Researcher: The target is a STAS domain-containing protein from Alphaproteobacteria.

Target sequence: MRKERHMNRLVALPERLDHDAARDLHAELAIHRGFNLVIDGSSVRVVGALAAQVLVAAARDWGVQNTTLSVATSIAMKSDLERLGVLDELSIQEAI

Starting nanobody sequence: QVQLVESGGGVVQPGRSLRLSCAASGSISSIWEIGWYRQAPGKQRELVASILIRMVRINYADSVKGRFTISRDNSKNTMYLQMNSLKPEDTAVYYCYAQTVEKGGGPFPRQNGYWGQGTQVTVSS

Structure prediction before any mutation:
């Protein structure tokens, strides 16, 4: 049946984006492919390198799909992404 | 877990205004998006306006920008759609909707969608 494809989708991130979470994140993002997506990282306390790479790959894939992917970051998440050198690859939104 | 009740629909002449209300109850703290869709006879349901609560981001359909305004009164757990300069093509059933994010069995919270019963808006001379 037809879905409301223009409806926003959300992926809420866990506090720790470690190696195991990176694999689960990849699978979770795939569910939402083809939809505009908001990633809620407001609760994130730490971002590992693999999870950061998953986010960057997703941002590029959503761009190719002509769909939007935006990331709301906590202070800690933004700091980790900056330290990992990937912050500029993501469309960052302020979270309240 | 979330109940939505719309009100404020009616019949009005072109150029007039209406304000729709959507009262939310239940597990409302888990709502991350709330908004309005509409469905005209024979057409697919389409987005009118939405609020992404945690990001303070408001989206509007191009067809209503500048005429419609979505807002919230958190003290009453009520969302409003102010509809100005109404046109016959705005005639539709307007549905309030909300999406929640709840803890699930997996590593990521689950999303659930809730719809109100709908309120008819008719714009005709």
């Amino acid at each position: 049946m037809r879905k409301e494809r223009h409806m926003n989708r959300l992926v809420a991130l866990p506090e720790r984006l470690d190696h195991d979470a990176a694999r689960d994140l990849h699978a979770e993002l795939a569910i939402h492919r083809g939809f505009n997506l908001v990633i809620d990282g407001s609760s994130v306390r730490v971002v590992g390198a693999l999870a950061a790479q998953v986010l960057v790959a997703a941002a590029r894939d959503w761009g190719v799909q002509n769909t939007t992917l935006s990331v709301a970051t906590s202070i800690a998440m933004k700091s980790d992404l900056e330290r990992l050198g990937v912050l500029d690859e993501l469309s960052i939104q302020e979270a309240i | 877990q979330v109940q939505l009740v719309e009100s404020g629909g009616g019949v009005v002449q072109p150029g007039r205004s209406l304000r729709l209300s959507c009262a939310a109850s239940g597990s409302i703290s888990s709502i991350w998006e709330i908004g309005w869709y509409r469905q005209a006879p024979g057409k697919q349901r389409e987005l009118v306006a939405s609020i992404l609560i945690r990001m303070v981001r408001i989206n509007y359909a191009d067809s209503v920008k500048g005429r419609f305004t979505i807002s919230r009164d958190n003290s009453k757990n009520t969302m409003y759609l102010q509809m100005n300069s109404l046109k016959p093509e705005d005639t539709a059933v307007y549905y309030c909707y909300a999406q929640t994010v709840e803890k699930g069995g997996g590593p990521f919270p689950r999303q659930n969608g809730y719809w109100g019963q709908g309120t008819q808006v008719t714009v005709s001379s």

All structures and binding outcomes here are computed, and none is backed by experiment.

Numbering sequentially along each chain, is E33Y+P107V+P109G in the nanobody good or bad for binding?

Modeller: Bad, by prediction. In the starting design, Glu33 in CDR1 hydrogen-bonds to the target's Asn8, while Pro107 and Pro109 in CDR3 rest against its Asp24 and Ala12. The variant has no reliable pose, and the blame cannot be assigned to any one substitution. The starting design remains the running best.

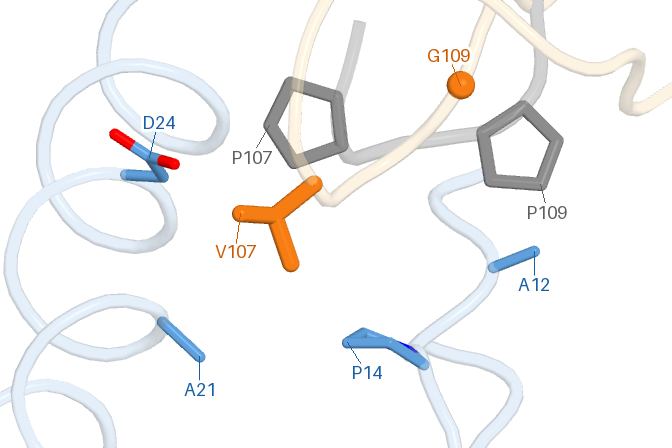
P107V and P109G near target Ala12, Pro14, Ala21 and Asp24, with old side chains gray, new ones orange and target residues blue. Throughout, dashed lines are the polar contacts of just the one model drawn; some don't hold up in repeat predictions, and the text doesn't count them.

Researcher: How does S50W affect the thermodynamic favourability of binding?

Modeller: It is predicted to go down. Ser50 in CDR2 has no lasting contact with the target, and with tryptophan the complex cannot be placed confidently. The large ring may crowd its neighbours. We keep serine.

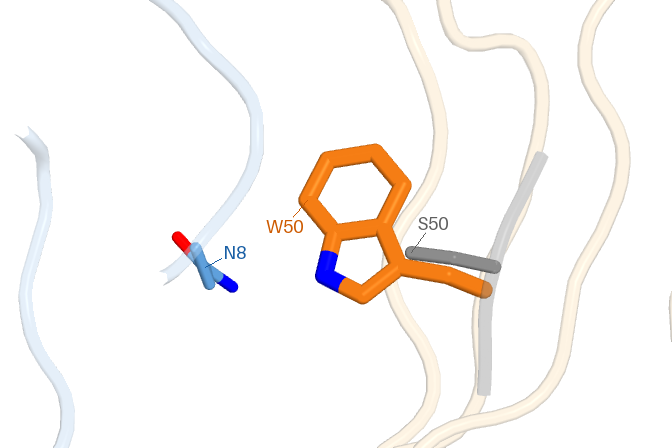
S50W near target Asn8.

Researcher: Is R54M likely to be harmful?

Modeller: Yes, likely harmful. Arg54 in CDR2 hydrogen-bonds to the target's Ser42 and pairs backbone to backbone with its Ile96. Methionine leaves the pose uncertain, so the contacts cannot show what goes wrong, and it is dropped.

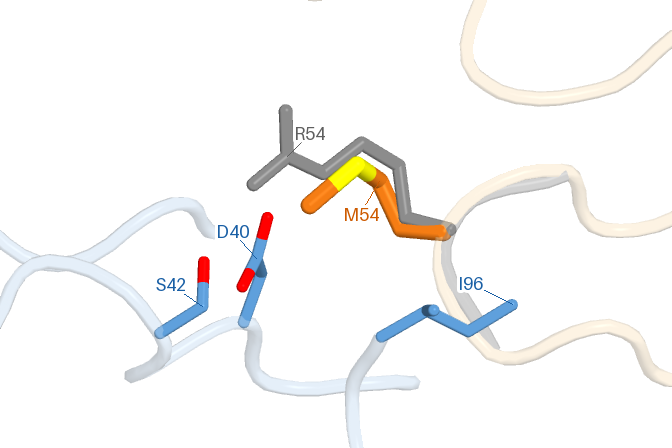
R54M overlaid on the earlier pose, with target Asp40, Ser42 and Ile96.

Researcher: Is F108Y good or bad for binding?

Modeller: The prediction is bad. Phe108 in CDR3 nestles among the target's Val11 and Pro14 and the helix residues Asp24, Leu25 and Glu28. Tyrosine gives no dependable pose, perhaps because its hydroxyl is hard to accommodate in that partly hydrophobic pocket. Phenylalanine stays.

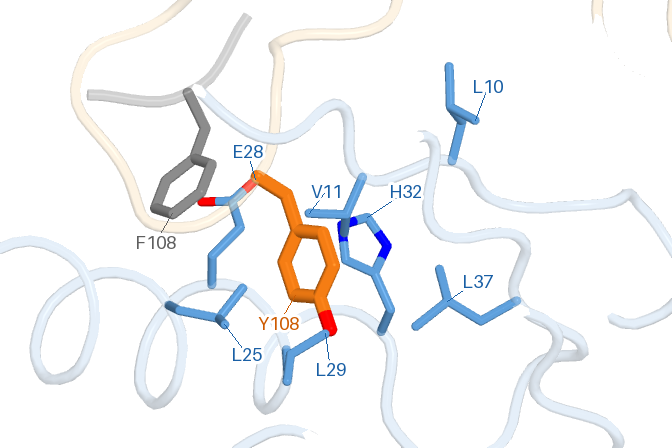
F108Y overlaid on the earlier pose, with target Val11, Leu25, Glu28 and Leu29.

Researcher: What does P109G alone do to the favourability of binding?

Modeller: It goes up greatly in the model. Pro109 leans on the target's Ala12, which glycine only grazes, but neighbouring Phe108 gains a backbone hydrogen bond with that same Ala12. Removing proline's rigid ring probably lets CDR3 settle against the target strand. In CDR2, Met55 trades contact with target Asp40 for Gln93, and Arg57 gains a hydrogen bond to target Ser70.

This becomes the running best. The first round also contained P109G, which shows how a combination can hide a useful substitution.

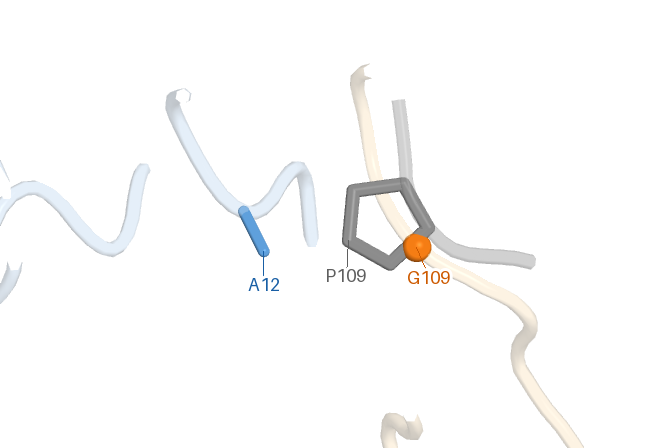
P109G beside target Ala12.

Researcher: Is L52I+F108V+Q111F likely to harm binding?

Modeller: Yes, likely very harmful. Leu52 in CDR2 lies against the target's Val38, Phe108 occupies its pocket, and Gln111 in CDR3 hydrogen-bonds to the backbone of target Leu10. No trustworthy pose emerges for the variant. Valine would fill less of the pocket and phenylalanine's side chain cannot make glutamine's bond, but these effects are not separated. None of the substitutions is kept.

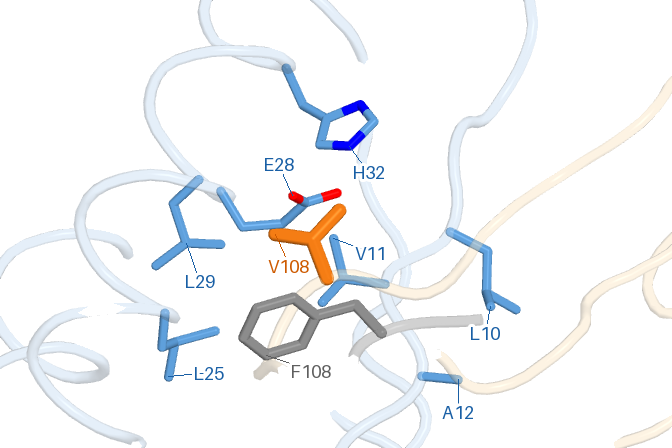
F108V overlaid on the earlier pose, with target Val11, Ala12, Leu25 and Glu28.

Researcher: Good or bad for binding: Q111L?

Modeller: Predicted to be bad. Leucine still packs against the target's Leu10, but loses the hydrogen bond to its backbone. That suggests the glutamine amide matters, since a backbone polar group needs a partner even when its residue is hydrophobic. Gln111 stays.

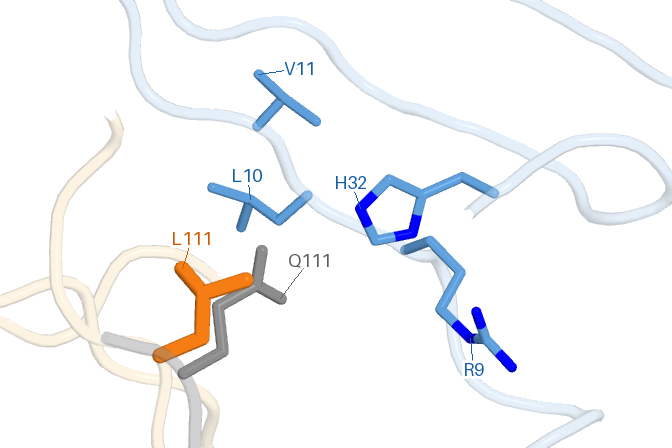
Q111L with target Arg9, Leu10, Val11 and His32.

Researcher: How is the favourability of binding affected by M55L?

Modeller: It is essentially unaffected in the prediction. Met55 covers the target's Val38, Ser70, Ala72 and Gln93, and the shorter leucine keeps all but Ser70. The backbone bond from Phe108 to target Ala12 also disappears, with no evident net cost. The running best retains methionine.

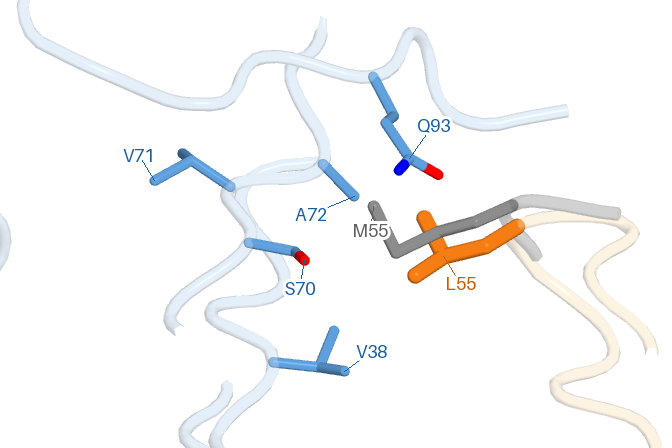
M55L with target Val38, Ser70, Ala72 and Gln93.

Researcher: Is R54L likely to be harmful?

Modeller: No, likely beneficial. In the running best, Arg54 has a salt bridge with the target's Asp40 as well as its bond to Ser42. Leucine packs against Asp40 instead and preserves the backbone pairing with target Ile96. Lys103 in CDR3 takes over the salt bridge and hydrogen-bonds to target Ser42 and Ser43, while Met55 loses target Val38 and Phe108 loses target Leu13.

Leucine seems to make room for another positive partner for Asp40. Methionine fared worse here, though before Gly109 was present, so removing the charge is not necessarily enough. R54L joins the running best.

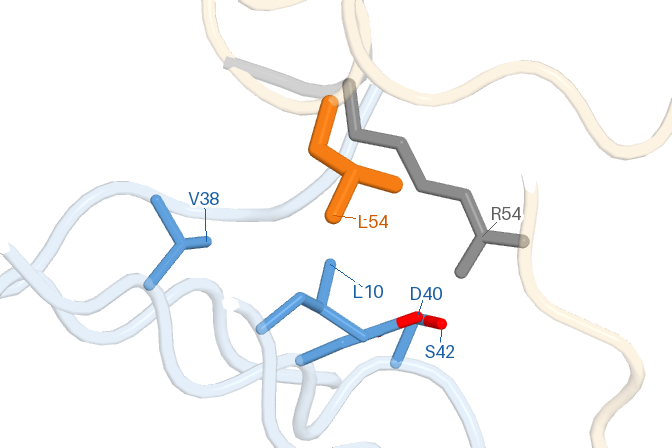
R54L with target Leu10, Val38, Asp40 and Ser42.

Researcher: Is K103R good or bad for binding?

Modeller: Neither, as modelled. Arginine keeps the salt bridge to the target's Asp40, and exchanges the bonds to Ser42 and Ser43 for packing on Ala12 and a bond to the Leu13 backbone. Either positive side chain appears to serve, and we keep lysine.

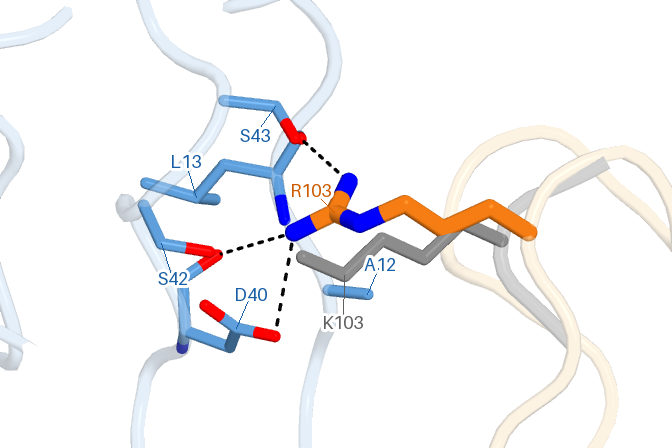
K103R with target Ala12, Leu13, Asp40, Ser42 and Ser43.

Researcher: What happens to the favourability of binding with V56G?

Modeller: It is predicted to fall sharply. Val56 in CDR2 rests against the target's last residue, Ile96, and with glycine the model finds no convincing pose. Glycine may both remove hydrophobic contact and loosen the loop. Valine stays.

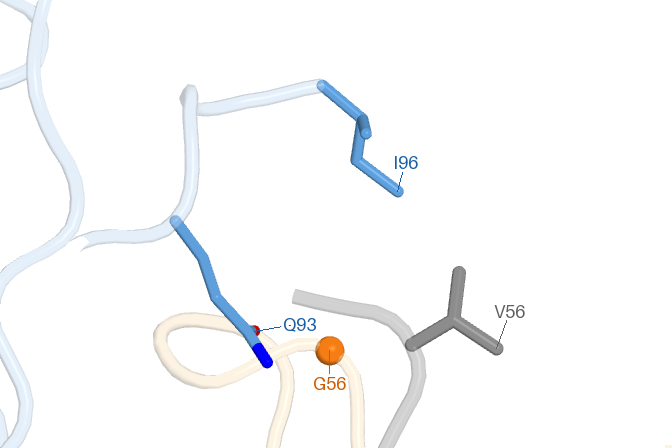
V56G overlaid on the earlier pose, with target Gln93 and Ile96.

Researcher: Is K103R+G105S+N112K likely to be harmful?

Modeller: No, likely neutral. Arg103 again holds the target's Asp40 without the bonds to its serines, and Phe108 regains contact with target Leu13. CDR3 positions 105 and 112 have no persistent target contact before or after, which may explain their tolerance. The running best is unchanged.

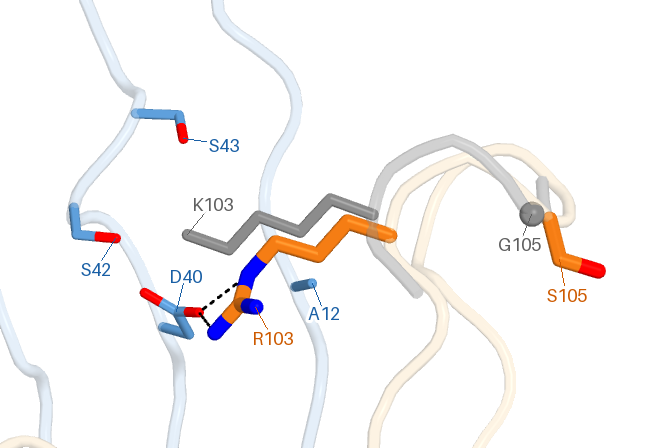
K103R and G105S with target Ala12, Asp40, Ser42 and Ser43.

Researcher: Good or bad for binding: Y97R?

Modeller: Very bad, the model predicts. Tyr97, at the base of CDR3, packs against the target's Met7, and the arginine variant has no reliable pose. An aromatic face plausibly suits methionine better than a flexible, charged side chain does, and the nearby target Lys3 could repel arginine. We keep tyrosine.

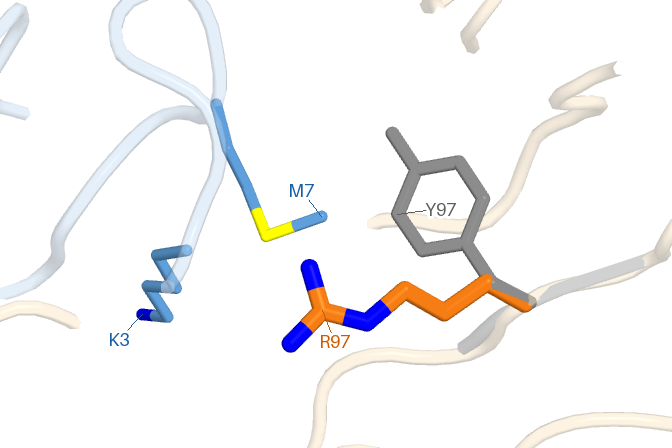
Y97R overlaid on the earlier pose, with target Lys3 and Met7.

Researcher: How does M55F+K103R+N112K affect the favourability of binding?

Modeller: Its predicted value stays about the same. Phe55 keeps methionine's contacts with the target's Ser70, Ala72 and Gln93 and extends to Val38 and Val71. Arg103 retains the bridge to target Asp40 and touches Ala12 rather than bonding to the serines, while Lys112 finds no steady partner. Leu54 loses its backbone pairing with target Ile96. The broader packing brings no net gain in this combination, so it is not carried forward.

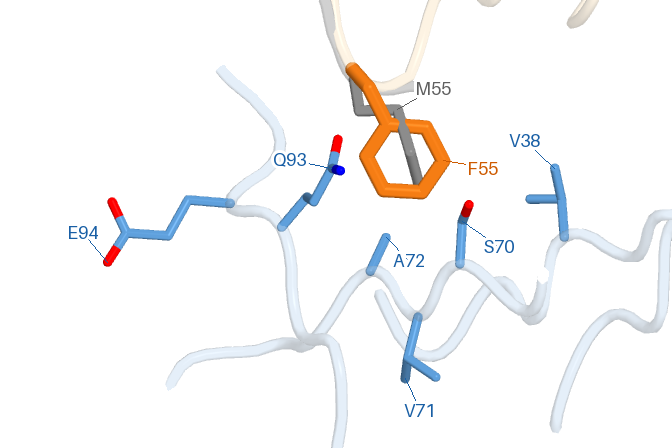
M55F with target Val38, Ser70, Val71, Ala72 and Gln93.

Researcher: Is L54G likely to harm binding?

Modeller: Yes, likely harmful. Both the packing on the target's Asp40 and the backbone pairing with Ile96 vanish, and glycine merely brushes Glu94. Leu52 loses target Val38, and Met55 gains it but loses Ala72. Leucine thus seems to help position CDR2, beyond simply leaving room for Lys103, and it stays.

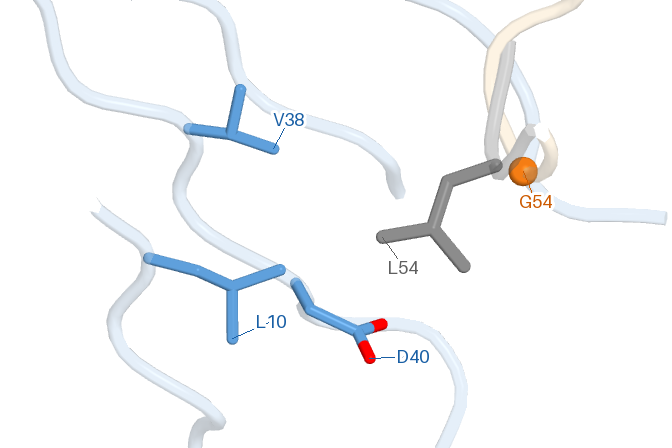
L54G with target Leu10, Val38 and Asp40.

Researcher: Is L52Y+I53L+P107G good or bad for binding?

Modeller: Good, by prediction. Tyr52 retains leucine's packing on the target's Asn8 and Val38 and adds a hydrogen bond to Asn8, which suits a ring with a polar tip. Position 53 only skims target Ile96 with either side chain. Pro107 by now just grazes target Ala12 and Pro14, and glycine grazes only Ala12.

Elsewhere, Met55 regains target Val38, Val56 makes a backbone hydrogen bond to Gln93, and Lys103 packs on Ala12. The nanobody's Tyr37 loses target Met7, and its Gln99 loses a bond to target Lys3. The tyrosine's new bond is a plausible contributor, but no variant isolates it. The whole set enters the running best.

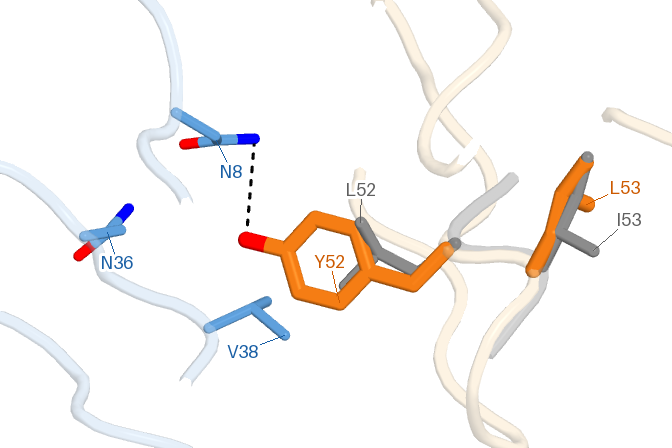
L52Y and I53L with target Asn8, Asn36 and Val38.

Researcher: On this background, how does M55L affect the favourability of binding?

Modeller: It drops steeply in the prediction. Leucine keeps the target's Ala72 and Gln93 but loses both Val38 and Ser70. In CDR3, the backbone bond to target Ala12 passes from Phe108 to Gly109, and Phe108 picks up target Leu13.

This substitution was neutral earlier, when leucine still reached Val38. The altered surroundings may make methionine's reach more important, although the contacts do not fully explain so large a loss. Met55 stays.

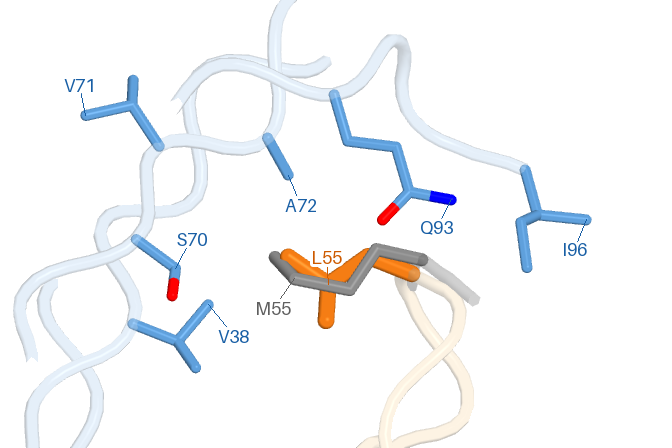
M55L with target Val38, Ser70, Ala72, Gln93 and Ile96.

Researcher: Which design is best overall?

Modeller: The one carrying L52Y+I53L+R54L+P107G+P109G. It has a confidently modelled interface and is predicted to bind far better than the start.

Final nanobody sequence: QVQLVESGGGVVQPGRSLRLSCAASGSISSIWEIGWYRQAPGKQRELVASIYLLMVRINYADSVKGRFTISRDNSKNTMYLQMNSLKPEDTAVYYCYAQTVEKGGGGFGRQNGYWGQGTQVTVSS

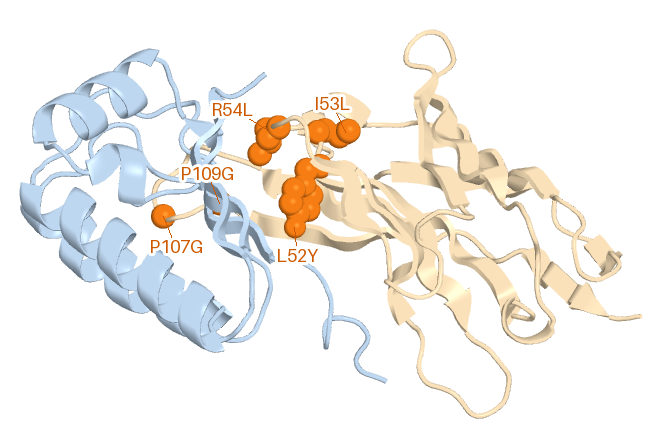
The final complex, with the target pale blue, the nanobody pale orange and side chains that differ from the start as orange spheres.

Researcher: What does this target want from a binder?

Modeller: The predictions favour a CDR3 that lies along the target's Leu10 to Ala12 strand. That means phenylalanine at 108 for the pocket between strand and helix, glycine at 109, and glutamine at 111 to bond to the Leu10 backbone. A positive residue at 103, lysine or arginine, pairs with target Asp40.

In CDR2 they favour leucine at 54, valine at 56, and methionine at 55 to span target Val38, Ser70, Ala72 and Gln93. Tyr52, supported only as part of a combination, joins Glu33 and Gln99 in bonding to target Asn8. Trp32 and Val101 cover target Leu10, and aromatic Tyr97 meets target Met7.

They argue against tryptophan at 50, glycine at 54 or 56, arginine at 97, tyrosine at 108 and leucine at 111. Leucine at 55 is best avoided too, since its predicted effect ranges from neutral to very harmful depending on the rest of the binder.